A protein surface that mixes charged, aromatic and aliphatic side chains poses a problem of compromise. A partner must displace water from the greasy parts, compensate any polar group it buries, and do both with a single shape. The site considered here, formed by helices and loops of a dinitrogenase iron-molybdenum cofactor biosynthesis protein from the Asgard group, was such a surface. Its prospective partner was a nanobody (VHH) of 119 residues.

Target sequence: MKIAFPTTSANGLDATIYEHFGRARTFVIVDTKSNEVQNVDNTSEHFGGKQAPPFFLKGLGVTTLICKGLGRKAIVYFEQIGIDVYLTQNNSVKDALSAYKEDKLTLATERDSCKEGRHH

Starting nanobody: QVQLQESGGGLVQSGGSLRLSCAASRNIRNLAEVGWYRQAPGNQRELVASIIGFSRTKYVDSVKGRFTISRDIAENTVYLQMNSLNPEDTAVYYCKGEYFGGDDIEEYWGKGTQVTVSS

In silico complex, binder last:
Amino acid sequence: MKIAFPTTSANGLDATIYEHFGRARTFVIVDTKSNEVQNVDNTSEHFGGKQAPPFFLKGLGVTTLICKGLGRKAIVYFEQIGIDVYLTQNNSVKDALSAYKEDKLTLATERDSCKEGRHH
Amino acid sequence: QVQLQESGGGLVQSGGSLRLSCAASRNIRNLAEVGWYRQAPGNQRELVASIIGFSRTKYVDSVKGRFTISRDIAENTVYLQMNSLNPEDTAVYYCKGEYFGGDDIEEYWGKGTQVTVSS
């Protein structure tokens, strides 16, 4: 499966996770089958491309997004197109990936929002 | 800053057909959801039909089998084909589009087009 991280730079596992997934300049893509790590420029609609960010990620074969926050409607949309979203407080791709593999991240659902802290 | 412009409304006799168009100023391939809503005087605006993501469609029961929602990516336009119209279909019809505005979805509405079905 392919896991996407919105990042501030093209630094693979050492990259810092960017707060705003759709406007991140880069994504780090981790393929868990091949263990390949790729830096991918965000060429979605926000940067002159033809695809909204979720379709851009879907087109890359992404099935999981790990990010710092998403709005409720965006989470619902990702569910509908078959991309699981996990929320992390980790700042680096490496640490967030490790937390994901250790089952320490929570799958975001339509009731989950970073905006109001409803998960206590 | 998305503009949605409806057209194709008008006056039609019962049993007739109309095709509504919604021209978008932003690529409709990238809509999270697009749909048609209607509002008769004194009523709340209600869903008529929508396309969610790639291919999922929804219809309110009262229009199922009579109305068909579709889109033309090349023309950047969403359509509502309305067949077997009856007076209860009389309303202002609105196009609604949901686009990504970064971390969340932004909703946009057209100004509406009147459909009047006479007996």

Binding was never measured, and every structure and outcome described here was computed. Residues are numbered sequentially along each chain, rather than by an antibody scheme. Each variant was made from the current lead, the best design up to that point, and compared with it.

The first variant, D103A in CDR3, gave a predicted interface that was likely worse than that of the starting design. Neither molecule could be placed reliably on the target, so contacts offered no explanation. The aspartate was retained.

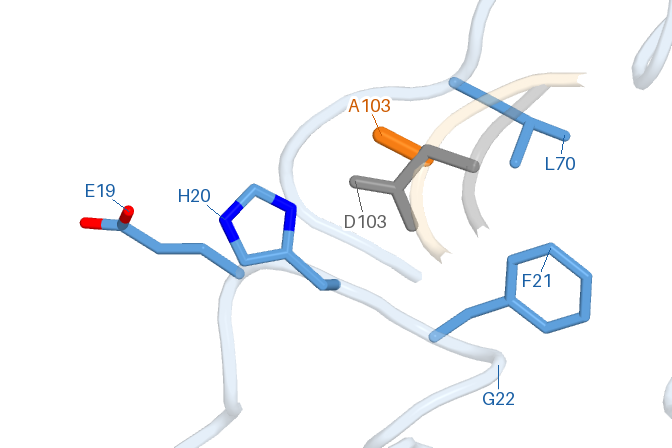
D103A is shown near target E19, H20, F21, G22 and L70, with the old side chain in gray, the new one in orange and the target's residues in blue. The close-ups each come from a single predicted structure, whose polar contacts are dashed; the text follows the consensus of the predictions, so the two can differ.

With I52L in CDR2, interaction with the target was predicted to be favoured, and this variant became the current lead. A definite pose emerged, in which the leucine lay against target K73 and V76 and its backbone formed a hydrogen bond to target Q80. Leucine and isoleucine differ only in where they branch, so the gain probably reflected shape.

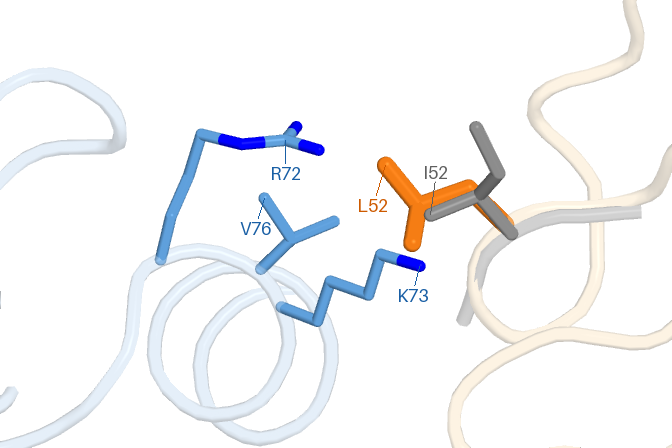
I52L is shown with target R72, K73 and V76, the old binder laid onto the new pose.

Together, V34I in CDR1 and F100M, G102E and I105L in CDR3 were predicted to make a better binder, and all were carried forward. The pose shifted. Binder F100 had rested on target A52, P54, A74 and Y77, whereas the more flexible methionine fitted among target F21, P54 and A74. Binder G102 had only grazed the target, but E102 hydrogen-bonded to target H20, lay along H20 and R23, and paired its backbone with that of G22. L105 reached target K73 and Y77, where isoleucine had made no lasting contact, while position 34 stayed out of the interface.

Binder D103 and D104 also engaged target G71, and binder A32 met target Y77, although binder R29 lost its hold on target F55 and Y77, and binder E33 its salt bridge to target K73. No single mutation could be credited.

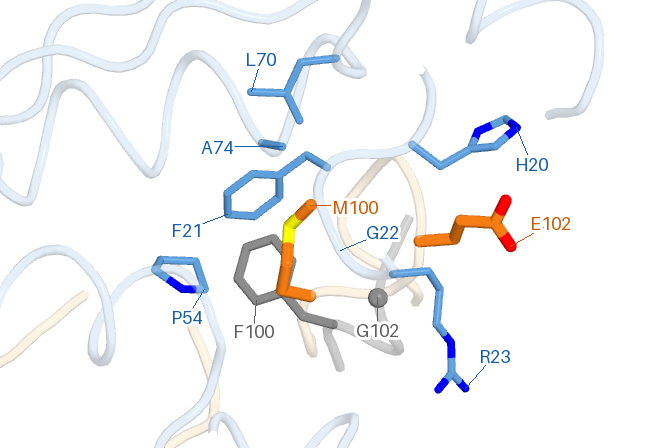
F100M and G102E are shown with target H20, F21, G22, R23, P54, L70 and A74.

Once L105Y was introduced, the nanobody was expected to bind more weakly, and leucine stayed. The tyrosine kept the contacts with target K73 and Y77 and added P54 and A74, but binder N30 and Y99 lost their hydrogen bonds to target E45. Accommodating the larger ring may have cost more elsewhere than it gained locally.

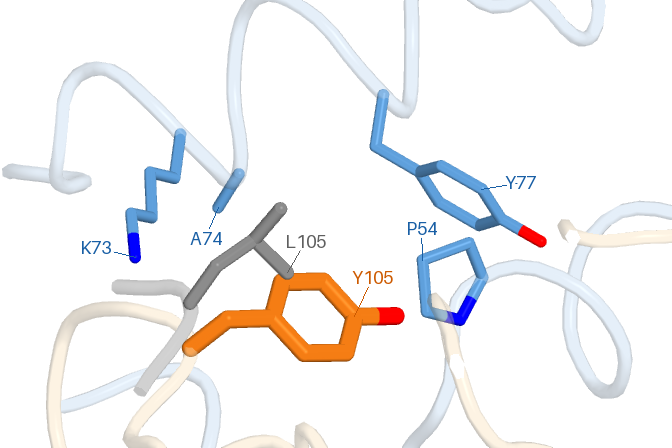
L105Y is shown with target P54, K73, A74 and Y77.

For L31Q in CDR1 with Y99H, D103E and L105I in CDR3, predicted binding worsened greatly, and the set was discarded. In the current lead, L31 had skimmed target Y77, Y99 had bonded to target E45, D103 to target H20 and G71, and L105 had leaned on target K73 and Y77. The variant had no dependable pose, so the damage could not be located.

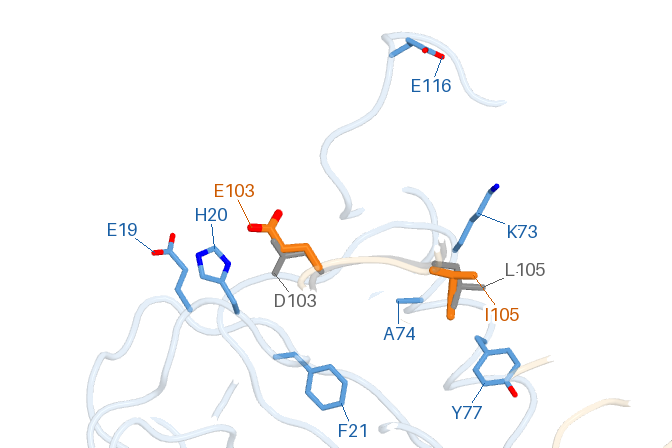
D103E and L105I are shown with target E19, H20, F21, K73, A74, Y77 and E116.

The modelled interface for R56I in CDR2 with E107D in CDR3 was about equal to that of the current lead, which stood. Isoleucine settled against target I81, where arginine had merely brushed Q80, and the shorter acid preserved the salt bridge to target K73. As the pose shifted, binder L52 gained contact with target Y77 and Q80, while binder E98 lost its bridge to target K73. Gains and losses may have cancelled.

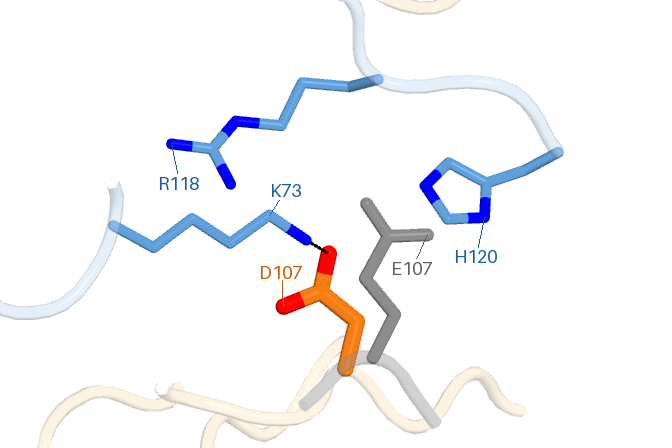
E107D is shown with target K73, R118 and H120.

Under E33A in CDR1, the computed interaction was essentially unaffected, and the mutation was not adopted. The glutamate no longer had a steady partner, and alanine only approached target Y77. Binder A32 gained a backbone hydrogen bond to that tyrosine, while binder R26 and N30 lost polar contacts with target E45. The charge at position 33 appeared dispensable.

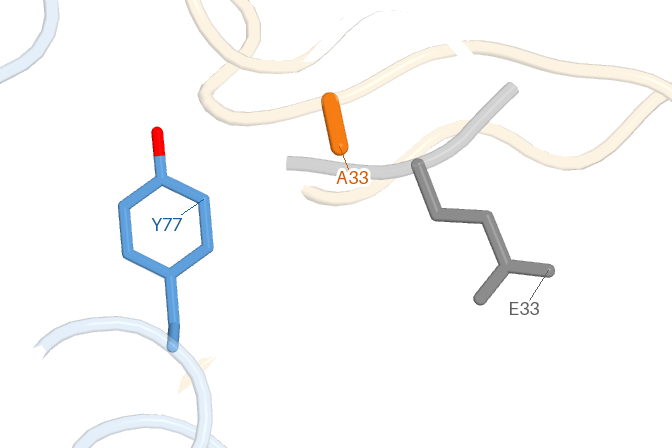
E33A is shown with target Y77.

N30D in CDR1 with R56I in CDR2 was predicted to leave the nanobody a better binder, and the pair entered the current lead. N30 had hydrogen-bonded to target E45 and the backbone of K50 and A52, whereas the aspartate made only glancing contact with target K50 and P53. In the shifted pose, binder I56 and L52 both met target I81, and the backbone of binder A32 bonded to target Y77. An acid near a lysine and a cluster of aliphatic side chains were both plausible advantages, but neither mutation was tested alone.

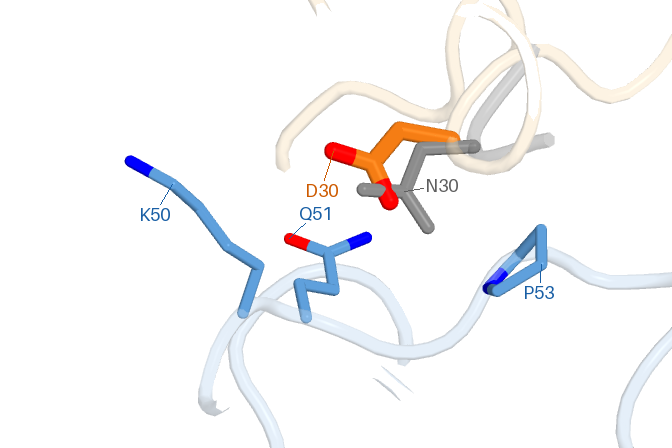
N30D is shown with target K50, Q51 and P53, the old binder laid onto the new pose.

With F54T in CDR2 and Y99F, D103E and L105I in CDR3, the nanobody became a much weaker binder in prediction, and the variant was dropped. Threonine gave up a faint contact with target F55, position 99 remained unengaged, and E103 kept the hydrogen bonds to target H20 and G71. I105 no longer reached target Y77, and binder I56 parted from target I81. Looser packing along that helix may have contributed.

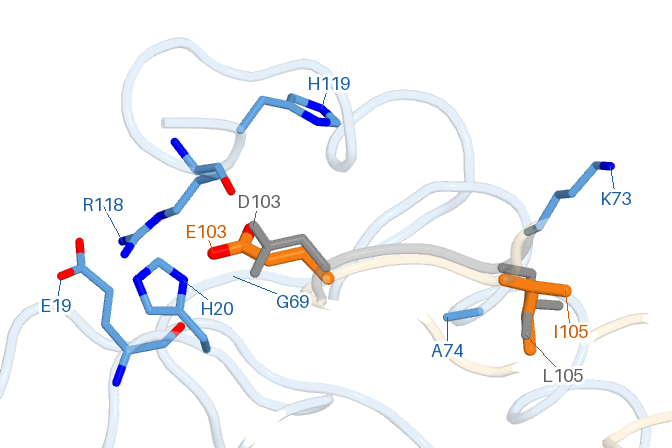
D103E and L105I are shown with target E19, H20, G69, K73, A74, R118 and H119.

For R26F in CDR1 with M100F in CDR3, computed binding fell sharply, and neither was kept. Position 26 lost a marginal contact with target K50. F100 retained the methionine's contacts with target F21, P54 and A74, lost G22, and added Q51, Y77 and F78. This broader footprint did not explain the decline, which could have come from either mutation.

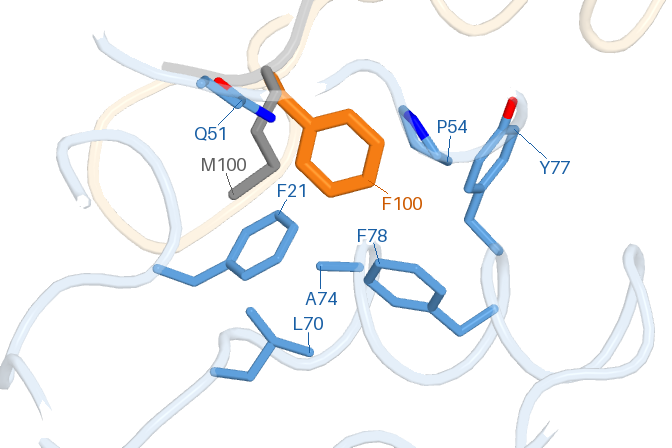
M100F is shown with target F21, Q51, P54, L70, A74, Y77 and F78.

K58I in the binder's CDR2 gave a predicted interface on a par with that of the current lead, so lysine remained. Both side chains only skirted target Q80, which suggested a peripheral position with little preference between charge and grease.

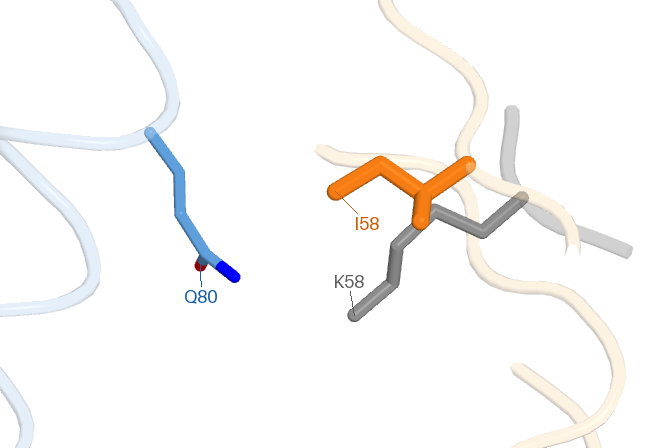
Binder mutation K58I is shown with target Q80.

Under R29L and A32E in CDR1, F54I in CDR2 and M100W in CDR3, interaction was predicted to be strongly disfavoured, and the current lead stood. No trustworthy pose remained. Binder R29 and F54 had touched the target only lightly, but A32 had nestled against target P54 and Y77, and M100 against target F21, G22, P54 and A74. A charge or a bulky indole in those close quarters could have been disruptive, although neither was isolated.

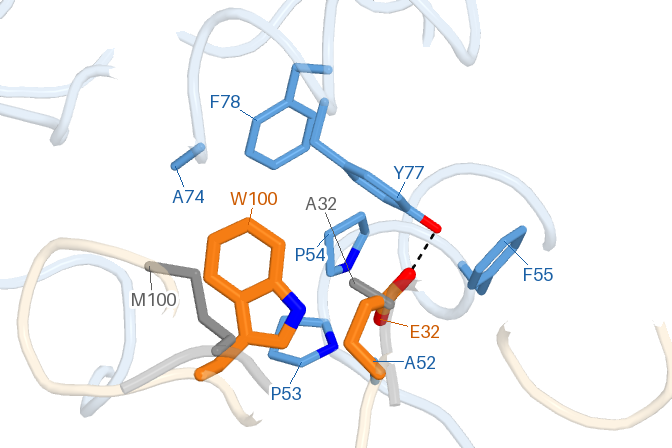
M100W and A32E are shown with target A52, P53, P54, F55, A74, Y77 and F78.

G101Y in CDR3 was predicted to make a poorer binder and was set aside. Glycine had lain just within reach of target G22, while tyrosine found no stable partner, though neighbouring binder E102 gained a salt bridge to target R23. The loop may have depended on the small size or backbone freedom of glycine.

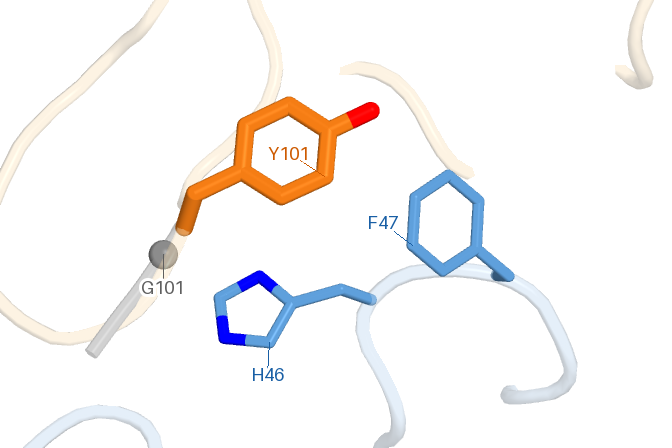
G101Y is shown with target H46 and F47.

Once D30T in CDR1, G53L in CDR2, and G101A and D103E in CDR3 were introduced, expected binding became far weaker, and none was retained. T30 left target K50 and P53 for E45, and L53 pressed on target P54, F55 and Y77, a patch that glycine had scarcely reached. A101 remained at the margin of target G22, and E103 preserved the aspartate's hydrogen bonds, but binder E102 lost its packing against target H20. The contacts did not account for so large a loss; replacing the glycines may have strained the loops.

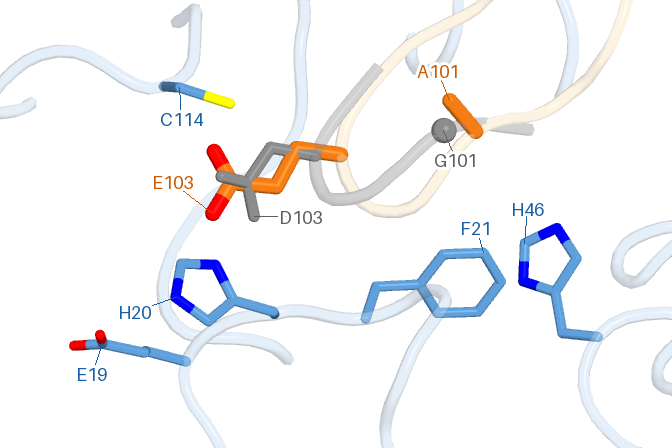
D103E and G101A are shown with target E19, H20, F21, H46 and C114.

With E102Y in CDR3, predicted binding held, and the glutamate stayed. Tyrosine lacked the hydrogen bond to target H20 but still lay along H20 and R23 and kept the backbone pairing with G22. Main-chain bonding and packing therefore seemed to matter more here than charge.

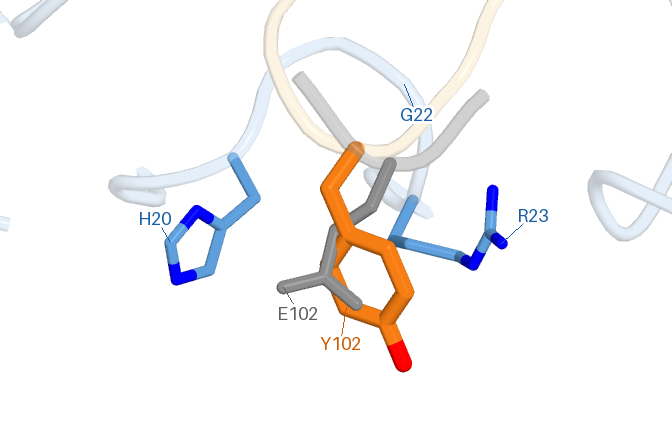
E102Y is shown with target H20, G22 and R23.

The interface computed for G53S and S55I in CDR2 with G101I and L105Y in CDR3 was far worse than that of the current lead, which was kept. S53 made firmer contact than glycine, at target F55 and I81, and the previously idle position 55 reached target K58. I101 lost touch with target G22, while Y105 extended to target P54. Meanwhile binder A32, I56 and M100 lost their respective links to target Y77, I81 and P54. The result agreed with the earlier single mutations that enlarged positions 101 and 105, without assigning the blame.

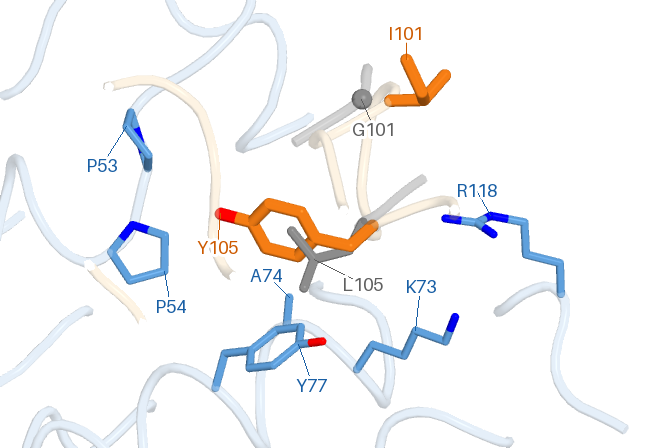
L105Y and G101I are shown with target P53, P54, K73, A74, Y77 and R118.

Under L52P in CDR2, the modelled interaction was disfavoured, and leucine was retained. It had spanned target Y77, Q80 and I81, whereas proline held none of them, and binder I56 also came away from target I81. A new salt bridge between binder E102 and target R23 evidently did not compensate. Proline probably lacked the reach, and may also have distorted the backbone.

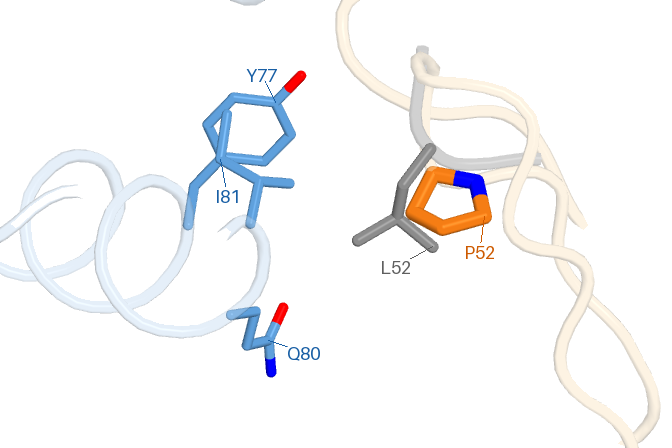
L52P is shown with target Y77, Q80 and I81.

Against the current lead, E33A in CDR1, F54I in CDR2 and E107D in CDR3 were predicted to give a far better binder, and all were adopted. I54 sat against target F55, which phenylalanine had only brushed, and binder I56 joined it there. D107 kept the salt bridge to target K73 and now also lay against that lysine, while A33 replaced an unpartnered acid and lightly touched target Y77. E33A alone, and E107D alongside R56I, had been neutral in an earlier lead. That pointed tentatively to F54I, but it was never tested alone, and the mutations may have cooperated.

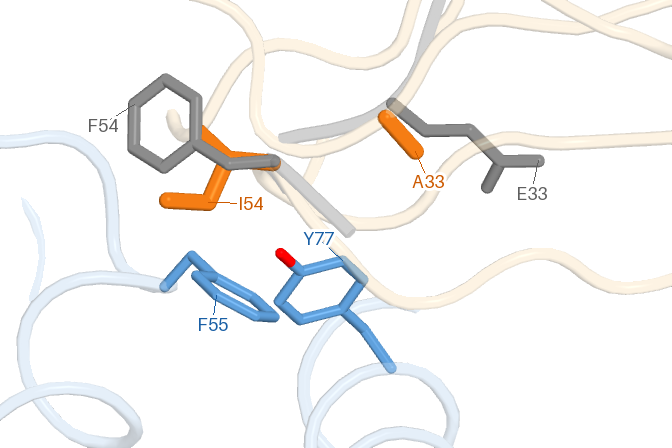
F54I and E33A are shown with target F55 and Y77.

This variant was the best design overall, with a confidently modelled interface and predicted binding far better than at the start. It carried N30D, E33A, V34I, I52L, F54I, R56I, F100M, G102E, I105L and E107D.

Final nanobody: QVQLQESGGGLVQSGGSLRLSCAASRNIRDLAAIGWYRQAPGNQRELVASILGISITKYVDSVKGRFTISRDIAENTVYLQMNSLNPEDTAVYYCKGEYMGEDDLEDYWGKGTQVTVSS

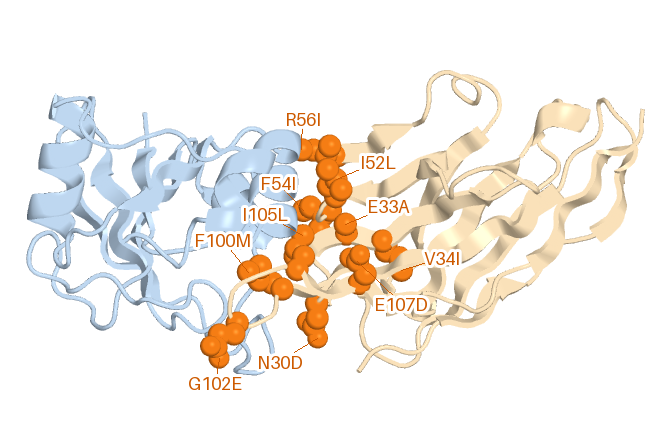
The final complex is shown with the target in pale blue, the binder in pale orange, and the side chains that differ from the start as orange spheres.

The predictions favoured a binder that covered the target's aromatic and nonpolar surface with aliphatic side chains of moderate size. In CDR2, this meant leucine at 52 against target Y77, Q80 and I81, and isoleucines at 54 and 56 around target F55, with the latter also reaching I81. A small alanine at binder position 32 fitted against target P54 and Y77, a flexible methionine at 100 lay among target F21, P54 and A74, and leucine at 105 covered target K73, A74 and Y77.

Around this packing, the favoured design placed acids and backbone hydrogen bonds. Binder D30 paired with target K50, and binder D107 with target K73. D103 bonded to target H20 and G71, and D104 to the backbone of target R72 through A74. Position 102 paired with the backbone of target G22 and accepted either glutamate or tyrosine.

The predictions argued against proline at binder position 52, alanine at 103, and tyrosine at 101 or 105. Every variant that replaced G53, G101 or M100, or lengthened D103 to glutamate, also fared worse, although most carried other mutations. Bulkier side chains often touched more of the target in variants predicted to bind less well, so an added contact had to be weighed against what it disturbed elsewhere.